A tryptophan stands out from one helix of the target, a bacterial four helix bundle protein, amid a patch of mostly nonpolar side chains bordered by arginines and glutamates.

Target sequence: MTIRNYRDLVAWQKAMALAESIYKTTQQLPREERYGLVSQMRRAAVSIPSNIAEGEGRGDDGNLLRSLRISYGSLRELETQTLLAQRLRLLKEADTKPVFDQCHEVGRILNGLMKTVRTRIEAKRGRT

Starting design, an 81-residue minibinder: DDKKEYFRYFMLFLKVFAKYKKNKEKGKDNDEKDKKLESKMGYYAKKAYELGNPEFVEFFVEDVAKGYPKLREELLKKLKA

Folding the sequences together gives this model.
């Protein structure tokens, strides 16, 4: 395993935990009735750690930032889909609250990481 | 330790997939290069499957391979072995 930055590893691990939570939560739904939304939630959940891993280990902060932004977008998509599932009564609040908590945690970590990378890019360009 | 190796192999799988996806998106089909990447991903996926939660790992890697028939075939082969 190539670990370049402790925060990149933490972000990835938390995103993997979120993906596992979504896998388990969406298994509770009748597949026939909820196939479209379940499929969309699972795809968004897989995308988050996948894009972190794609960006990790790159020598180019620009590509890393792009990958992290894609991860963040997928996280926002997943939050929206989870909320929709709750509003449609496909998931109960007891099931979605832990998911929202994890989404918020991953979001805070991703935001901090993107800020750090953006600051590095700006410092390299001498824009301060 | 098994958790350290699980994370290592899963991360390696995803990094190789990122390269494989980029090659496919560019339309640069190279059977020998693609086959090597598919084989690496199969090996890494199998190791993660053995070290982690097999049901979750299988779900995750199959979702990643959605839309990539040759990769899906290789993953099925390795995880069923």
């Amino acid at each position: 395993m190539t670990i370049r930055n402790y925060r990149d590893l933490v972000a990835w691990q938390k995103a993997m935990a979120l993906a596992e939570s979504i896998y388990k939560t969406t298994q509770q739904l009748p597949r026939e009735e909820r196939y479209g939304l379940v499929s969309q939630m699972r795809r968004a959940a897989v995308s988050i750690p996948s894009n972190i891993a794609e960006g990790e280990g790159r020598g180019d902060d620009g590509n890393l930032l792009r990958s992290l932004r894609i991860s963040y977008g997928s996280l926002r998509e997943l939050e929206t889909q989870t909320l929709l599932a709750q509003r449609l009564r496909l998931l109960k609040e007891a099931d979605t609250k832990p998911v929202f908590d994890q989404c918020h945690e991953v979001g805070r970590i991703l935001n901090g990481l993107m800020k750090t990378v953006r600051t590095r890019i700006e410092a390299k360009r001498g824009r301060t | 330790d098994d958790k350290k190796e699980y994370f290592r192999y899963f991360m390696l799988f995803l990094k190789v997939f990122a390269k494989y996806k980029k090659n496919k998106e560019k339309g640069k089909d190279n059977d020998e290069k693609d086959k090597k990447l598919e084989s690496k991903m199969g090996y890494y996926a199998k190791k993660a499957y053995e070290l982690g939660n097999p049901e979750f790992v299988e779900f995750f890697v199959e979702d990643v391979a959605k839309g990539y028939p040759k990769l899906r075939e290789e993953l099925l082969k390795k995880l069923k072995a």

All structures and outcomes here are predicted, and none has been measured. The binder's first helix runs past target Trp12 and Ala53 toward Glu54 and Glu56, while its third helix covers target Met16, Tyr23 and Val46. Substitutions are always in the binder, and each variant is built from and compared with the working design, the best so far.

The first variant changes Met11 to Leu and Asp63 to Ile. Met11 rests against target Trp12 and Ala53, and Asp63 against Val46. Predicted affinity rises, and both substitutions enter the working design. Leu11 keeps the same partners, while Ile63 adds target Arg42 and Arg43, and binder Lys66 now lies near Arg43. Isoleucine probably suits the valine and the arginine stems better than a carboxylate does, though neither substitution is tested alone.

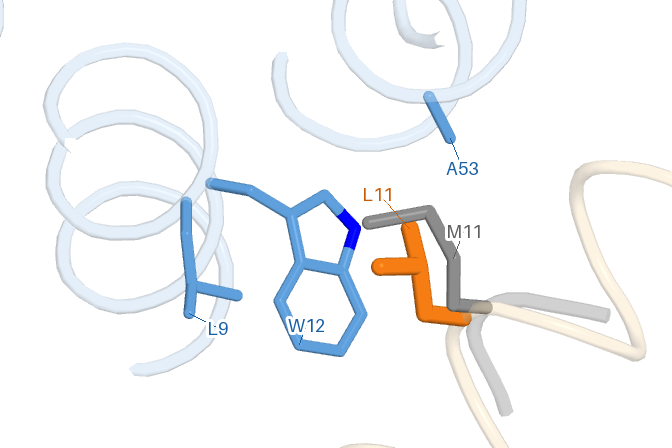
Met11 to Leu beside target Leu9, Trp12 and Ala53, with the old side chain gray, the new one orange and the target blue. In every panel, a dashed line is a polar contact in that particular model; the description keeps to bonds found in a majority of the models.

Next come Tyr6 to Arg, Lys21 to Arg and Glu55 to Gln. Tyr6 grazes target Met16, Lys21 forms a salt bridge with Glu54, and Glu55 hydrogen-bonds to Tyr23. The predicted effect is strongly negative, and the binder has no reliable placement. Arginine keeps the charge at position 21, but that does not rescue this combination.

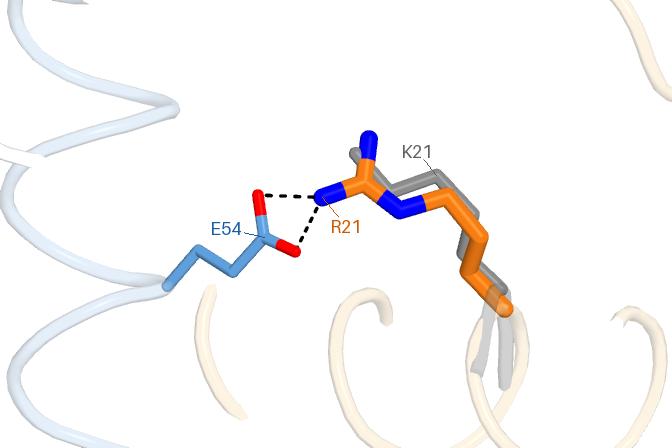
Lys21 to Arg beside target Glu54.

Leu14 to Asn is paired with Phe59 to Tyr. Leu14 touches target Trp12 and Ala53, and Phe59 meets Tyr23, Arg42 and Val46. This variant scores far below the working design. Tyr59 keeps those partners, but Asn14 loses Trp12, and binder Phe7, Leu11 and Glu55 also shed contacts. A polar amide in a nonpolar patch is the likelier culprit.

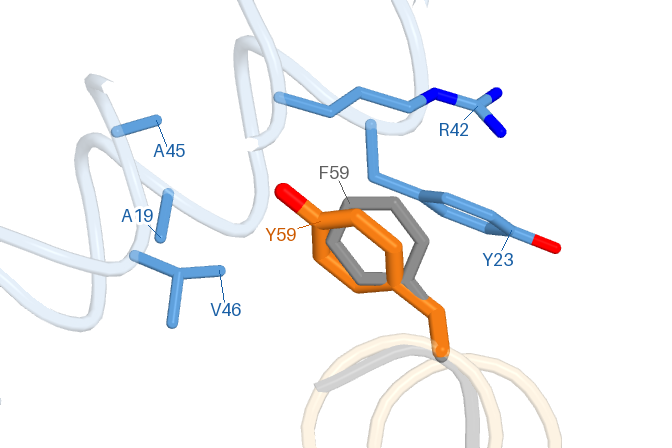
Phe59 to Tyr among target Tyr23, Arg42 and Val46.

Another variant combines Ala18 to Gly, Phe56 to Glu and Phe60 to Leu. Ala18 touches target Glu54; Phe56 covers Met16, Ala19, Glu20 and Tyr23; Phe60 spans Met16, Val46 and Pro49. Predicted affinity falls sharply, with no dependable complex. Removing both rings, placing an acid near target Glu20 and loosening the helix with glycine could all contribute.

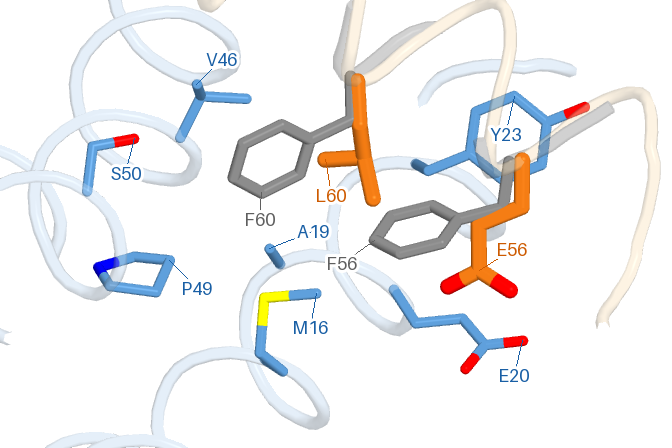
Phe60 to Leu and Phe56 to Glu, overlaid on the earlier pose, near target Met16, Glu20, Tyr23 and Val46.

Leu11 to Gly, Ala18 to Leu and Ile63 to Phe alter the residues facing target Trp12, Glu54 and Val46, respectively. The set is predicted to be very harmful. Gly11 only skims target Met1 and Trp12, Leu18 adds Ala53, and Phe63 loses Arg42. Binder Phe10 also leaves Trp12, and Lys15 loses its salt bridge to target Glu56. Poorer coverage of the tryptophan is a plausible cause.

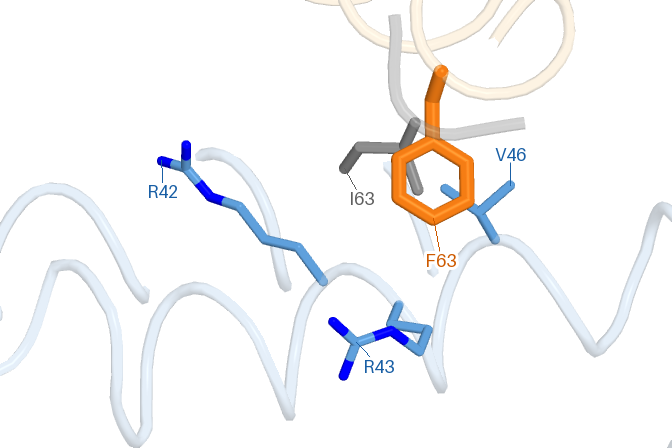
Ile63 to Phe beside target Arg42, Arg43 and Val46.

Phe10 to Tyr, at a residue lying against target Trp12 and Met16, is now tried together with Leu14 to Asn and Phe59 to Tyr. The predicted effect is heavily negative, and the binder's position is uncertain. Since the other two substitutions already fare badly together, this says little about Tyr10.

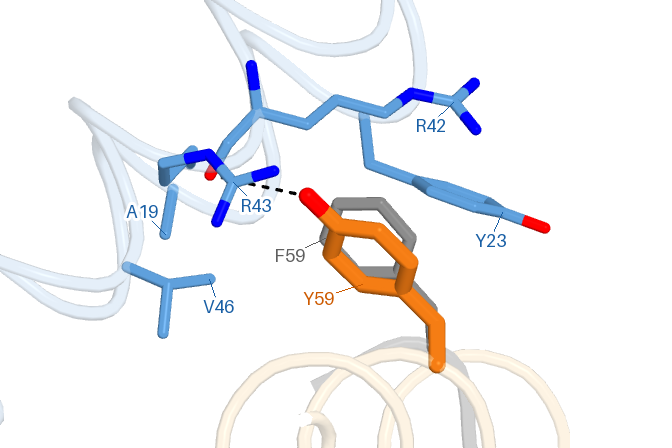
Phe59 to Tyr near target Tyr23, Arg42, Arg43 and Val46.

Tyr6 to Leu and Leu11 to Tyr replace a light contact with target Met16 and a closer one with Trp12 and Ala53. Predicted affinity falls steeply. Leu6 makes no lasting contact, and although Tyr11 adds target Ile3, binder Lys15 loses its salt bridge and Phe60 leaves target Pro49. The larger ring may shift the whole binder.

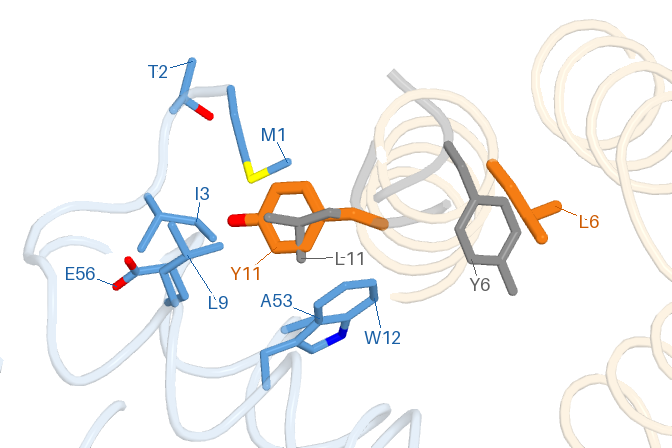
Leu11 to Tyr and Tyr6 to Leu, with target Ile3, Trp12, Ala53 and Glu56.

Phe7 to Trp accompanies Phe56 to His. Phe7 lies on target Trp12 and Gln13, and Phe56 on the stretch from Met16 to Tyr23. The pair is predicted to be strongly deleterious. Trp7 trades Gln13 for Met16, His56 loses Met16 and Ala19, and the salt bridge from binder Lys21 disappears. Histidine may be too small and polar for that surface.

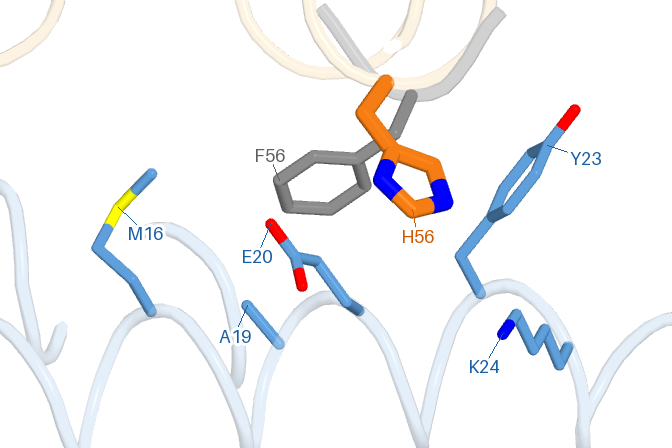
Phe56 to His against target Met16, Ala19, Glu20 and Tyr23.

Phe7 to Lys and Ala18 to Arg put positive charges where the binder meets target Trp12 and Glu54, respectively. The variant scores far below the working design and yields no trustworthy arrangement. Lysine probably covers the tryptophan poorly, and arginine may lack room despite the nearby acid.

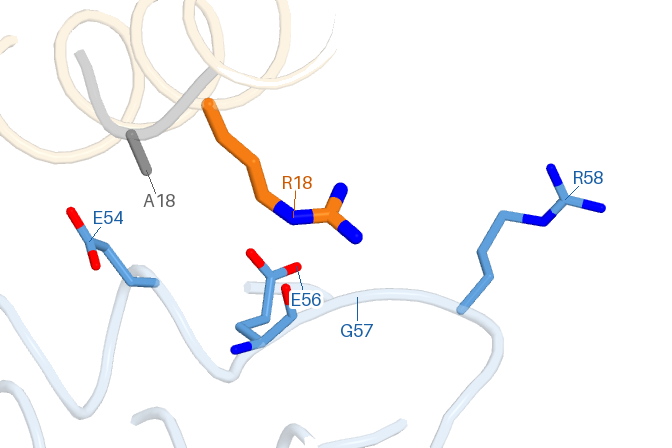
Ala18 to Arg near target Glu54, Glu56, Gly57 and Arg58.

Phe10 to Tyr and Leu14 to Ala both change neighbors of target Trp12. A large fall in predicted affinity follows, and the binding geometry is unresolved. Alanine may leave a cavity, and the tyrosine hydroxyl may be buried without a partner.

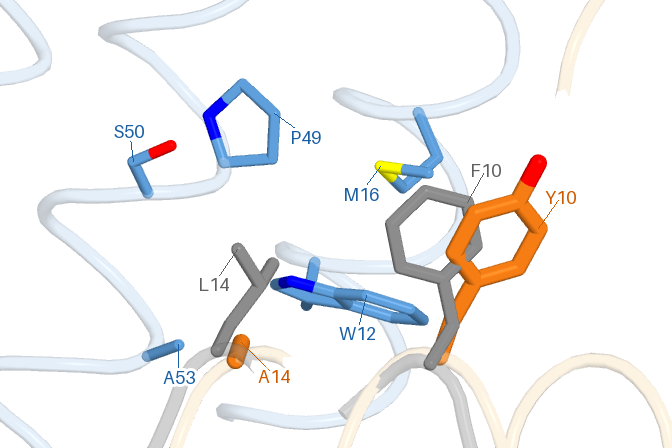
Phe10 to Tyr and Leu14 to Ala around target Trp12, Met16 and Ala53.

Glu55 to Lys comes with Lys66 to Leu. Glu55 hydrogen-bonds to target Tyr23, while Lys66, in a loop, sits near the like-charged target Arg43. The pair is predicted to be neutral and is not kept. Lys55 only brushes Tyr23, and Leu66 leans on Arg43. Either the hydrogen bond matters little, or relief of the repulsion offsets its loss.

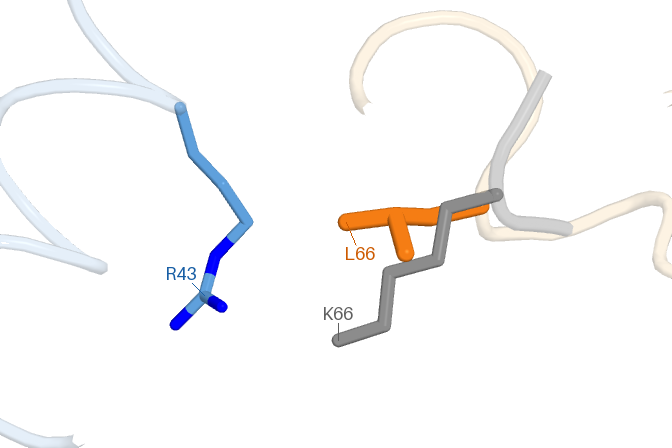
Lys66 to Leu beside target Arg43.

Tyr6 to Ala, Glu55 to Ala and Phe56 to Leu change residues facing the target helix that carries Met16 and Tyr23. Together they are predicted to be very harmful, and no convincing complex forms. Because position 55 has just tolerated a charge reversal, the lost rings are the stronger suspects.

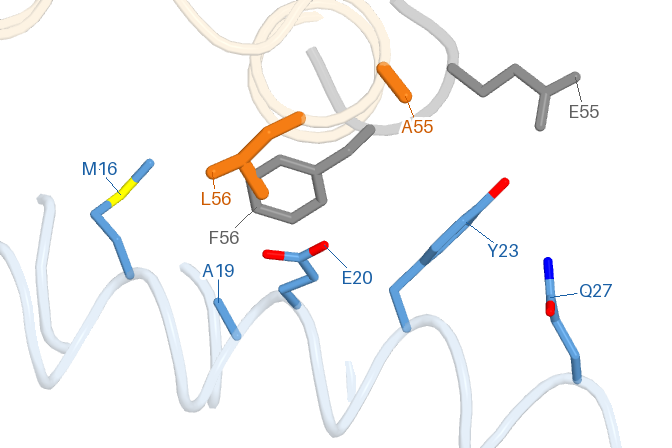
Phe56 to Leu and Glu55 to Ala near target Met16, Ala19, Glu20 and Tyr23.

The next variant makes Leu14 to Phe beside target Trp12, Lys21 to Leu opposite Glu54, and Phe60 to Leu over Met16, Val46 and Pro49. Predicted affinity falls a long way, leaving the binder without a settled position. Crowding at 14, a missing salt bridge at 21 and underfilling at 60 are all possible.

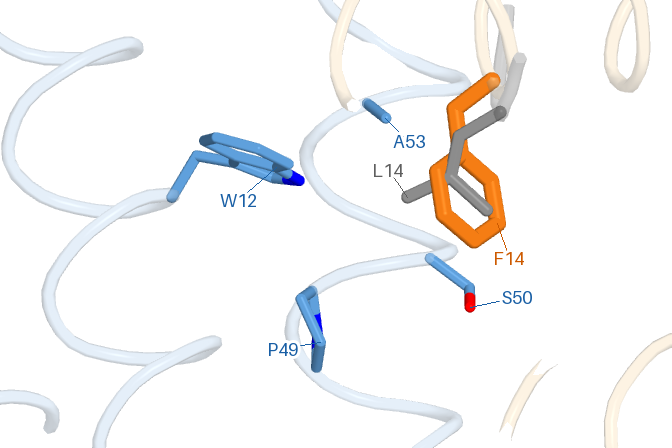
Leu14 to Phe, overlaid on the earlier pose, among target Trp12, Pro49, Ser50 and Ala53.

Lys21 to Met and Glu55 to Asp alter the polar links to target Glu54 and Tyr23. The predicted effect is strongly negative, with no reliable contacts to inspect. Methionine cannot form a salt bridge, which points toward position 21, although aspartate also favors helices less than glutamate does.

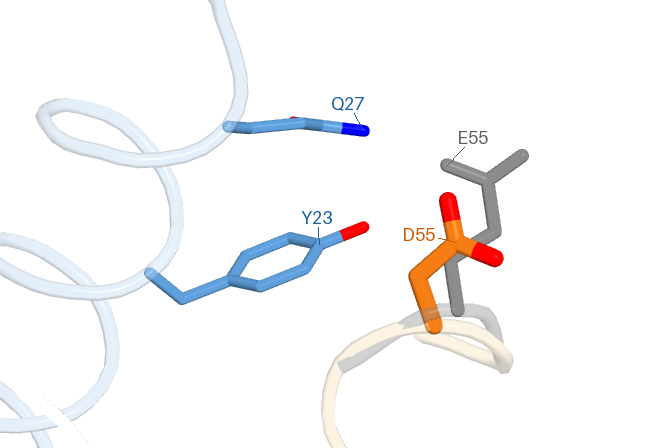
Glu55 to Asp, overlaid on the earlier pose, near target Tyr23 and Gln27.

Phe7 to Trp, Lys21 to Leu and Phe56 to Tyr change partners of target Trp12, Glu54 and Ala19, respectively. This variant scores far below the working design and cannot be docked with confidence. Losing the lysine is again a candidate cause, as is either enlarged ring.

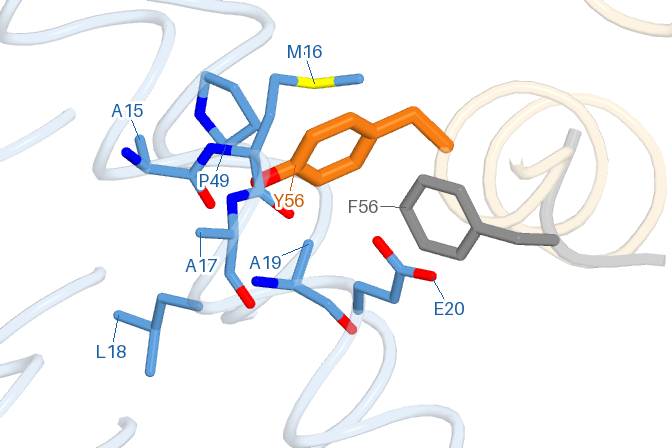
Phe56 to Tyr, overlaid on the earlier pose, near target Met16, Ala19 and Glu20.

Phe7 to Gly is combined with Phe60 to Tyr. Phe7 touches target Trp12 and Gln13, and Phe60 touches Met16, Val46 and Pro49. The combination is predicted to be harmless but no improvement, so the working design stands. Gly7 hardly reaches Trp12, while Tyr60 keeps its partners and hydrogen-bonds to the backbone of target Val46 and Ser50 and to the Ser50 side chain. These bonds may compensate for the lost ring, or Phe7 may be dispensable.

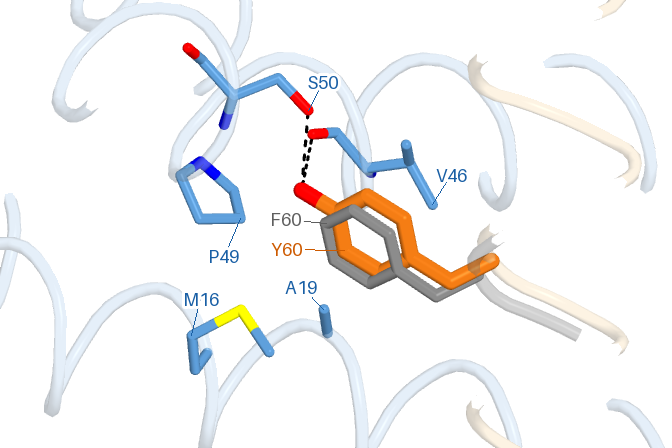
Phe60 to Tyr among target Met16, Val46, Pro49 and Ser50.

Lys22 to Arg, Phe59 to Met and Lys66 to Glu come next. Lys22 has no stable partner, Phe59 lies against target Tyr23, Arg42 and Val46, and Lys66 is near Arg43. Predicted affinity rises, and all three are kept. Arg22 touches target Arg58 despite their like charges, Met59 retains the ring's partners, and Glu66 forms a salt bridge with Arg43. Turning repulsion into attraction is the simplest explanation, though it is not isolated.

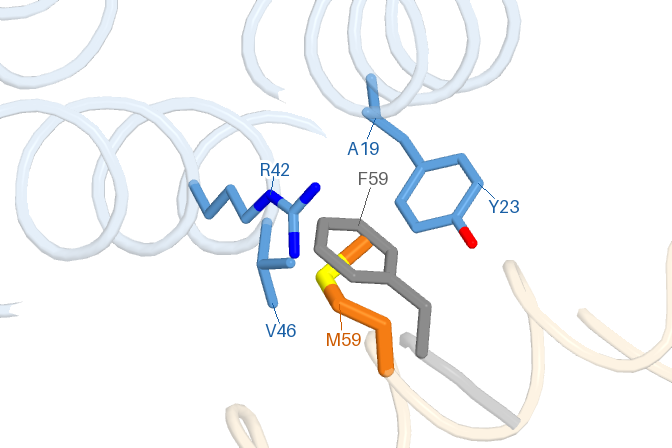
Phe59 to Met among target Ala19, Tyr23, Arg42 and Val46.

This working design is the best overall, carrying Leu11, Arg22, Met59, Ile63 and Glu66. Its modelled interface is confident, and its predicted affinity is far above that of the start.

Final sequence: DDKKEYFRYFLLFLKVFAKYKRNKEKGKDNDEKDKKLESKMGYYAKKAYELGNPEFVEMFVEIVAEGYPKLREELLKKLKA

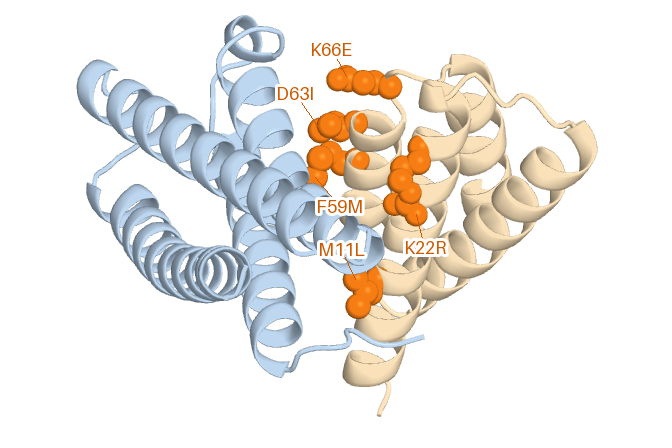
The final complex, with the target pale blue, the binder pale orange and the substituted side chains as orange spheres.

The predictions favor a closely fitted nonpolar core. On the binder's first helix, Phe7, Phe10, Leu11 and Leu14 surround target Trp12, with a small alanine at 18. On the third, Phe56 and an aromatic ring at 60 cover target Met16, while Met59 and Ile63 meet Val46 and Arg42. At the rim they favor opposite charges: binder Lys15, Lys21 and Glu66 pair with target Glu56, Glu54 and Arg43, respectively.

They disfavor variants that replace Leu14, Ala18, Lys21 or Phe56, put glycine or tyrosine at 11 or tyrosine at 10, or shrink position 60 to leucine. Lysine or tryptophan at 7 also appears only in poor variants, although glycine there is tolerated alongside Tyr60. Since every substitution comes in combination, each of these preferences remains an inference.